Student: What surface does this nanobody cover on its target, the N,N'-diacetylchitobiose-specific enzyme IIB component of PTS?

The target sequence is: MKNIVLCCAAGMSTSMLVQRMQAAAQQKGVEVSIKAVPVAEFKDNLAAADIILLGPQVKYEQAKLQAMADPFGKKVAVIDMMDYGMMKGDAVLDKALKLME

The starting nanobody is: QVQLQESGGGLVQPGGSLRLSCAASGSSVRVDWAGWYRQPPGKQREWVATIFDDDRKNYADSVKGRFAISRDNAKNTVYLQMNDLKPEDTAVYYCNAIAGDPLSWGQGTQVTVSS

Predicted starting complex, target first:
């Protein structure tokens, strides 16, 4: 099972995106755990994550968070703005799975 | 806000040692997490070592056992002791700091390992 953690801005709703990613995982037969947390909780979730995805509104954090993730061999990637805004759960999931292979 | 300056690079023979320093200036802010990266000729920058705010240390497999990261908080300086140097260690070495503010990088110091 792969653990995907989404870090988003405080007050941003990501429940629909997470639901669509979960549905896409079920359709593909892929076992994943998908969790969304505020960016402030990044350190607490880093150890459990196999990959961290950033909402586009917190893109400016990517370099810092990637530097924190480097010693653990984990990637921090920014969700494409169109995929995020259109809630393309399948596209977000596919890109995350490819980055973890 | 935080300005970083690497030093200590140079030319050294295989098997030799160098100590790199990364001095933080422009404030008295303590460096929380700090890391060393390197960019070999014609390659992408790669992670080398990180020292955490509780003094835990992690190293890339390629340098484990040969390199040691440390810091002196009184001097706001992070060090990389490099022992048993190999030609493959030739690179520009960069430090970064995560001091509660946006990520800061130094300008780099050249390390060349050649006979």
């Amino acid at each position: 099972m792969k653990n995907i953690v989404l870090c988003c801005a405080a007050g941003m709703s990501t429940s629909m995106l997470v639901q669509r990613m979960q549905a896409a995982a079920q359709q593909k037969g892929v076992e994943v755990s998908i969790k969304a947390v505020p960016v402030a909780e990044f350190k607490d979730n880093l150890a459990a994550a196999d990959i961290i995805l950033l909402g586009p509104q917190v893109k400016y954090e990517q370099a810092k968070l990637q530097a924190m993730a480097d010693p653990f061999g984990k990637k921090v990637a920014v969700i494409d703005m169109m995929d995020y805004g259109m809630m393309k759960g399948d596209a977000v999931l596919d890109k995350a799975l490819k980055l973890m292979e | 806000q935080v300005q970083l300056q690497e030093s200590g690079g140079g030319l050294v023979q295989p098997g030799g040692s160098l100590r790199l320093s990364c001095a933080a200036s422009g404030s008295s802010v303590r460096v929380d997490w700090a890391g060393w990266y390197r960019q070999p000729p014609g390659k992408q920058r790669e992670w080398v070592a990180t020292i955490f705010d509780d003094d835990r240390k992690n190293y890339a497999d390629s340098v484990k056992g040969r390199f040691a990261i440390s810091r002196d908080n009184a001097k706001n300086t992070v060090y990389l002791q490099m022992n048993d140097l190999k030609p493959e260690d030739t690179a520009v070495y960069y430090c970064n700091a995560i001091a509660g503010d946006p990520l800061s990088w130094g300008q780099g110091t050249q390390v060349t390992v050649s006979s």

Tutor: It covers a largely helical patch, where the target's Ala63, Ala67, Met68, Pro71 and Phe72 offer nonpolar surface beside the charged Lys43, Lys64 and Asp70. Numbering runs sequentially along each chain, without an antibody scheme. All structures and outcomes here are a model's predictions, plausible but not verified by experiment.

Student: What happens in the first trial, with T50I and I98V?

Tutor: The pair is predicted to be harmful. In the starting binder, Thr50 in CDR2 rests on the target's Pro71, and Ile98 in CDR3 lies against its Lys64, Ala67 and Met68. The variant has no reliable placement. Losing a hydroxyl at one site or shortening the side chain at the other could be responsible.

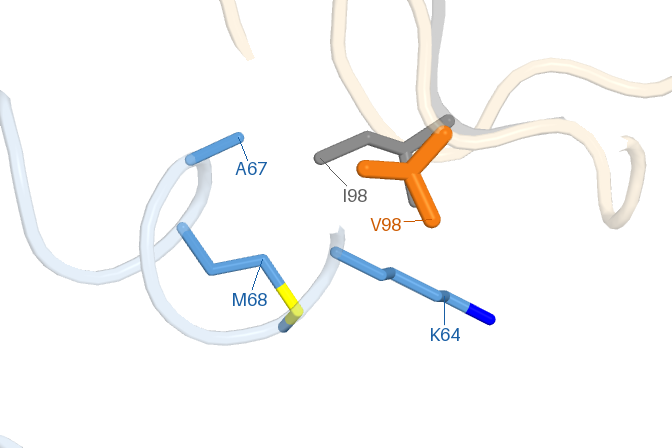
I98V is overlaid on the earlier pose, with the old side chain gray, the new one orange and target Lys64, Ala67 and Met68 blue. Dashes in these pictures mark polar contacts in a single prediction; only those that persist from model to model count as bonds in the text.

Student: What about T50W with F52Y, both in CDR2?

Tutor: This is a poorer predicted binder than the start. The binder's Thr50 and Phe52 meet at the target's Pro71, with Phe52 also reaching its Phe72. A bulky indole and an added hydroxyl may suit that nonpolar spot badly, though the new contacts are uncertain.

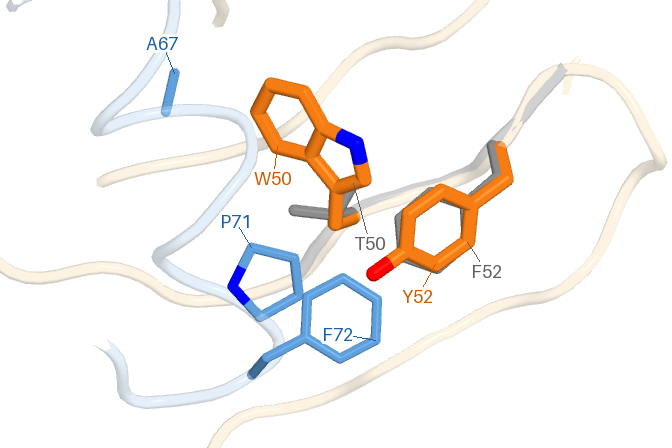
T50W and F52Y are laid onto the earlier pose beside target Ala67, Pro71 and Phe72.

Student: And V29L together with I98V?

Tutor: These mutations are predicted to be harmful. The binder's Val29, in CDR1, has no lasting target contact, while valine at 98 trims a side chain that lies on the helix. No dependable pose emerges. Suspicion falls on I98V, which recurs here, but neither trial isolates it.

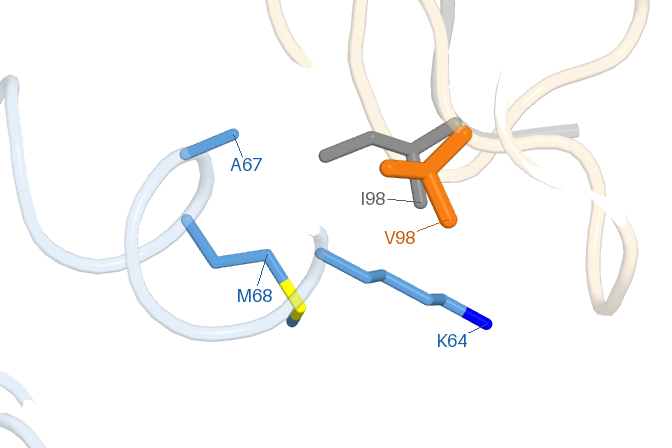
I98V is superimposed on the earlier pose near target Lys64, Ala67 and Met68.

Student: How do D53S in CDR2 and D101L in CDR3 fare?

Tutor: They make a poorer predicted binder. The binder's Asp53 grazes the target's Lys43, and Asp101 grazes its Lys64. Removing negative charges near lysines may cost some attraction, although the variant's position is too uncertain to confirm that.

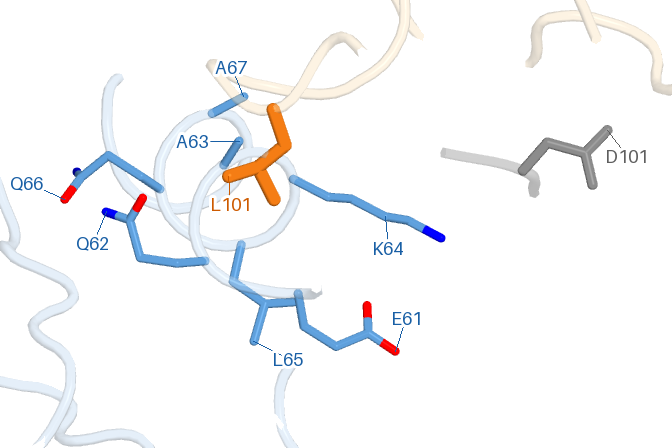
D101L appears on the earlier pose alongside the target stretch from Glu61 to Ala67.

Student: What comes of F52M and I98L?

Tutor: The combination is predicted to be harmful. It removes the binder's ring against target Pro71 and Phe72, and moves the branch point of the side chain against target Lys64, Ala67 and Met68. The new contacts are unresolved. Both replacements are hydrophobic, which suggests that shape matters too.

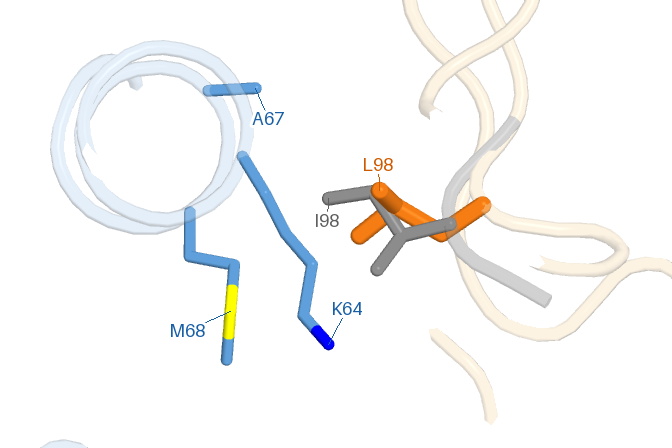
I98L is shown with target Lys64, Ala67 and Met68.

Student: What do W33P and A34T do in CDR1?

Tutor: The result is a poorer predicted binder. The binder's Trp33 spreads across target Lys43, Met68 and Phe72, whereas its neighbor Ala34 makes no consistent contact. The variant cannot be placed reliably. Proline offers less surface and restricts the backbone, and either might matter.

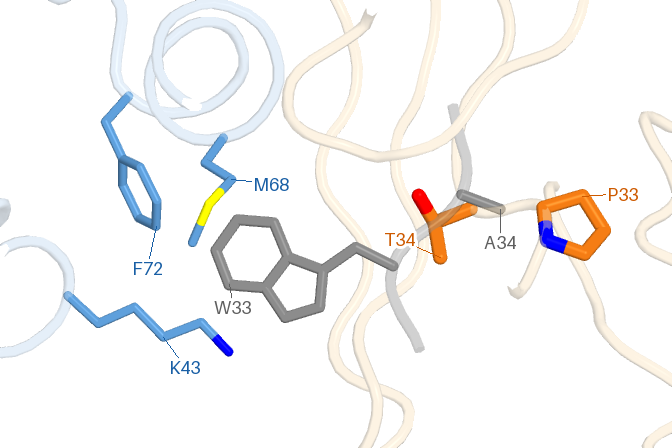
W33P and A34T are overlaid on the earlier pose by target Lys43, Met68 and Phe72.

Student: And I98L with L103V, both in CDR3?

Tutor: Together they are predicted to be harmful. The binder's Leu103 covers target Ala63, Lys64 and Ala67, next to where Ile98 sits. Alanines protrude little, so reshaped or shortened side chains may struggle to reach them, but there is no trustworthy pose to check.

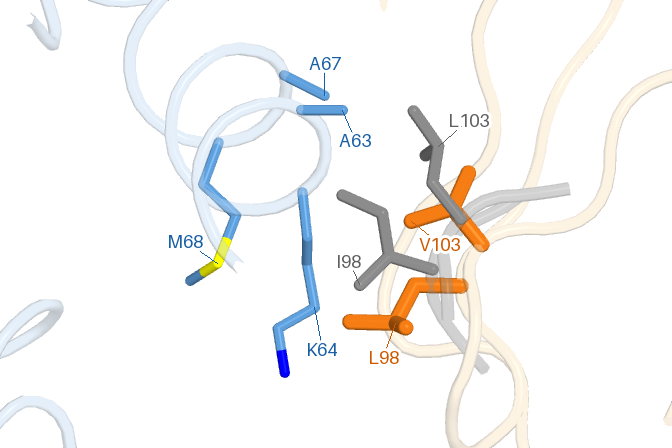
I98L and L103V are shown with target Ala63, Lys64, Ala67 and Met68.

Student: What does W33M do alone?

Tutor: It gives a poorer predicted binder. Flexible methionine replaces the broad ring lying on target Lys43, Met68 and Phe72, and the binding arrangement becomes uncertain. In this design, simply being nonpolar seems insufficient at that position.

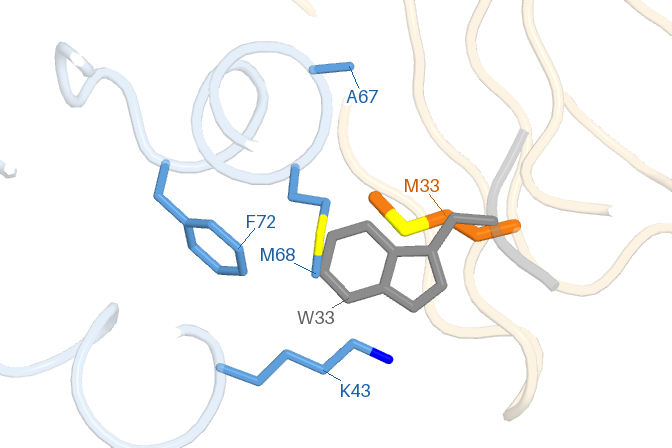
W33M is laid onto the earlier pose near target Lys43, Ala67, Met68 and Phe72.

Student: How about N96I and L103D in CDR3?

Tutor: This pair is predicted to be harmful. The binder's Asn96 only brushes target Ala67, while Leu103 lies along the helix. The variant has no settled pose. Putting aspartate's charge against the target's alanines could be costly, though N96I may contribute.

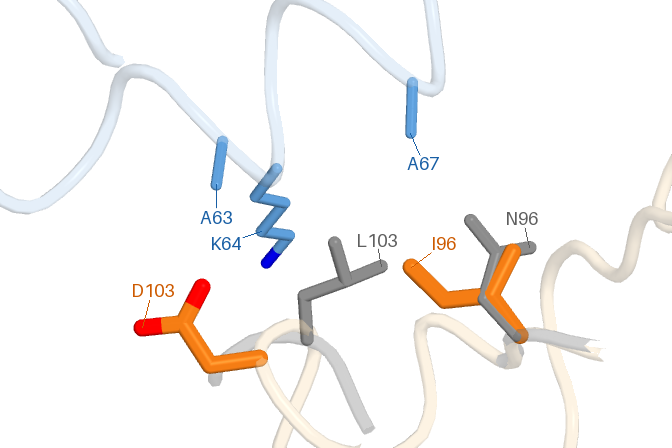
N96I and L103D appear on the earlier pose beside target Ala63, Lys64 and Ala67.

Student: And W33P by itself?

Tutor: It is a poorer predicted binder, so the start remains the running best. The ring against target Lys43, Met68 and Phe72 is gone, with no clear arrangement replacing it. Proline is therefore unfavorable here even without A34T.

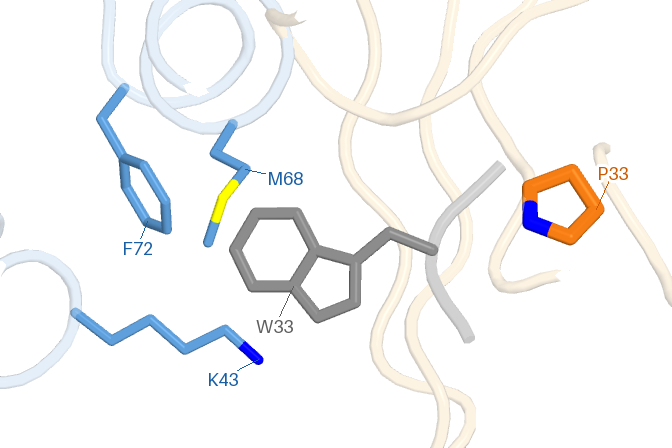
W33P is superimposed on the earlier pose with target Lys43, Met68 and Phe72.

Student: What does P102N do in CDR3?

Tutor: It makes a far better predicted binder, which becomes the running best. Neither proline nor asparagine at this position keeps contact with the target, so direct contacts do not explain the gain. Releasing proline's backbone constraint may let the loop settle differently, but that is an inference.

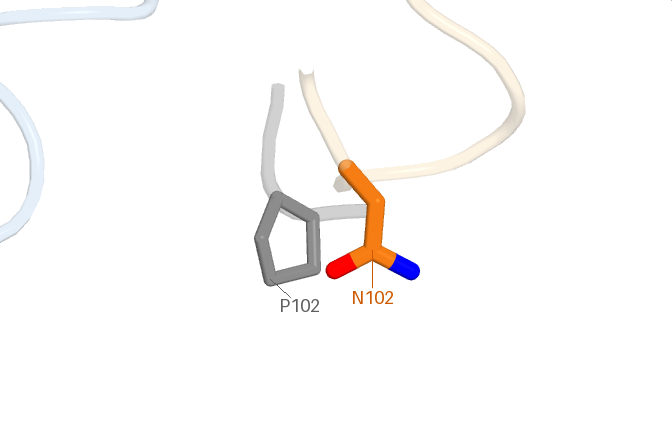
P102N is shown with no target residue near enough to draw.

Student: On that background, what about R30I and W33L in CDR1?

Tutor: They are predicted to be helpful, and both join P102N in the running best. Binder position 30 has no stable contact before or after. Going into this trial, Trp33 rests only on target Met68, and leucine keeps that contact. A compact nonpolar side chain may suffice for this narrower role, whereas methionine and proline replaced a more widely engaged tryptophan. The gain cannot be assigned to either mutation alone.

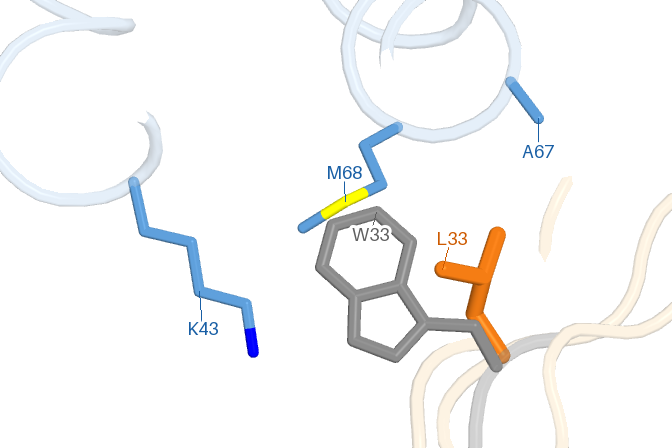
W33L is shown beside target Lys43, Ala67 and Met68.

Student: How do D101I and L103N fare in CDR3?

Tutor: The variant is a far poorer predicted binder. In the running best, Asp101 hydrogen-bonds through its backbone to target Lys64, and Leu103 sits against target Ala63 and Lys64. Afterward, no pose is credible. Isoleucine could in principle keep a backbone bond, so the lost charge or the polar replacement of leucine may matter more.

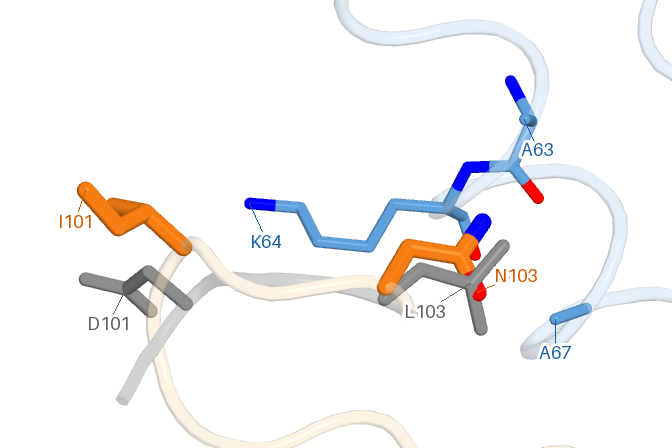
D101I and L103N are overlaid on the earlier pose near target Ala63, Lys64 and Ala67.

Student: And V29F in CDR1?

Tutor: It is predicted to be harmless, with no clear gain, and is not carried forward. Neither valine nor phenylalanine engages the target steadily, so the larger ring probably adds nothing to the interface.

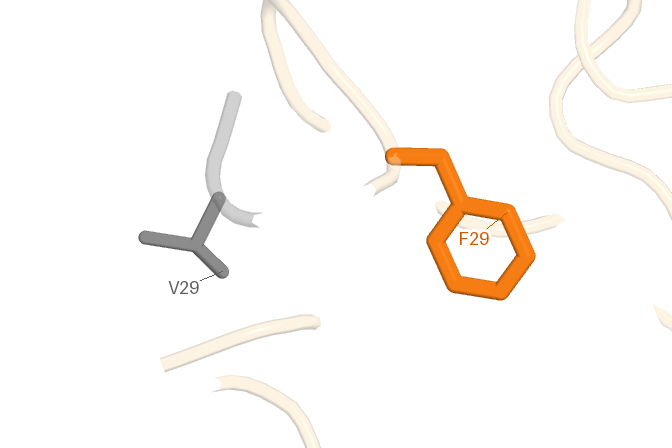
V29F is shown with the old binder laid onto the new pose and no target residue close enough to draw.

Student: What happens with D54S and N58M in CDR2?

Tutor: Predicted binding is about the same, and the running best stays. Binder position 54 has no persistent contact either way. Asn58 touches target Pro71 and hydrogen-bonds to its backbone, whereas Met58 meets target Pro56 and Gln57 in a different pose. The similar outcome therefore does not show that methionine can do asparagine's job.

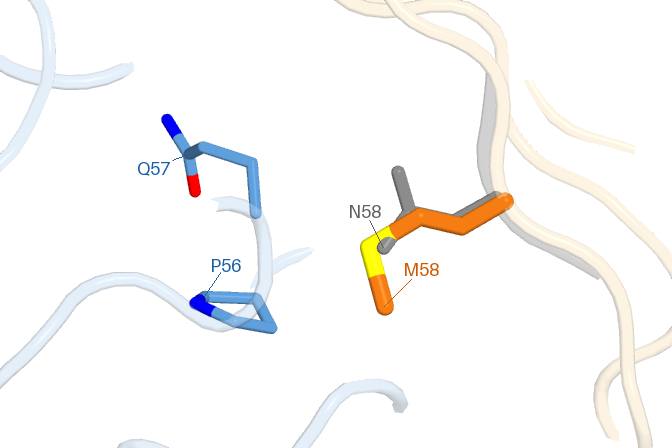
N58M appears by target Pro56 and Gln57, with the old binder laid onto the new pose.

Student: What about A34T in CDR1 with N58Y?

Tutor: This is a better predicted binder, and both mutations enter the running best. Binder position 34 still makes no regular contact. Tyr58 gives up asparagine's hydrogen bond but lies against target Phe72 as well as Pro71. Aromatic rings pair well with proline and phenylalanine, which could explain the gain, although A34T may share in it.

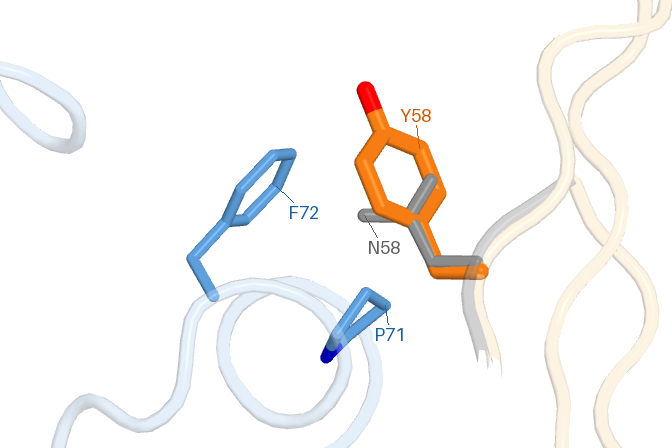
N58Y is shown with target Pro71 and Phe72.

Student: And I98Y in CDR3?

Tutor: That mutation is predicted to be very harmful and is not kept. The binder's Ile98 fits against target Lys64 and Met68, while the tyrosine variant has no convincing placement. The ring may be too large there. Since variants carrying valine or leucine also fare worse, albeit with other mutations, isoleucine's particular shape seems to matter.

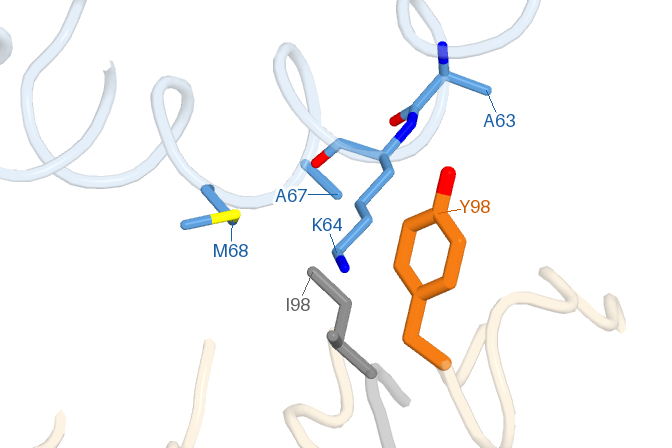
I98Y is shown with target Ala63, Lys64, Ala67 and Met68.

Student: Which design is best overall?

Tutor: The one carrying R30I, W33L, A34T, N58Y and P102N. It is a far better predicted binder than the start, with moderate confidence in its modelled interface.

Its sequence is: QVQLQESGGGLVQPGGSLRLSCAASGSSVIVDLTGWYRQPPGKQREWVATIFDDDRKYYADSVKGRFAISRDNAKNTVYLQMNDLKPEDTAVYYCNAIAGDNLSWGQGTQVTVSS

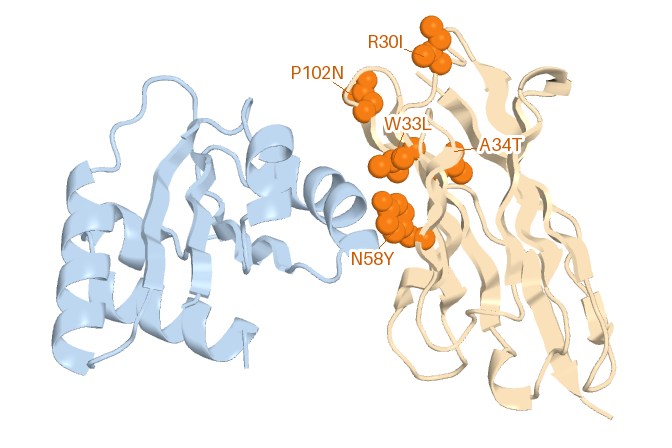
The final complex shows the target in pale blue, the binder in pale orange and side chains that differ from the start as orange spheres.

Student: So what does this target want from a binder?

Tutor: The predictions favor aliphatic side chains along the helix: binder Leu33 on target Met68, Ile98 on its Lys64 and Met68, and Leu103 on its Ala63 and Lys64. Around the target's Pro71 and Phe72, they favor the binder's aromatic Phe52 and Tyr58, with small Thr50 beside that proline.

The binder's Asp101 adds a backbone hydrogen bond to target Lys64. In the framework, Tyr37 hydrogen-bonds to target Asp70, and Trp47 rests on target Asp70 and Pro71, though no trial varies either. Away from direct contact, asparagine is strongly preferred over proline at binder position 102.

In the binder, the predictions argue against tyrosine at 98 and, at least in the starting design, proline or methionine at 33. Paired mutations suggest, less certainly, avoiding bulk at 50, loss of the ring at 52, hydrophobic replacements for Asp101, and shorter or polar side chains at 103.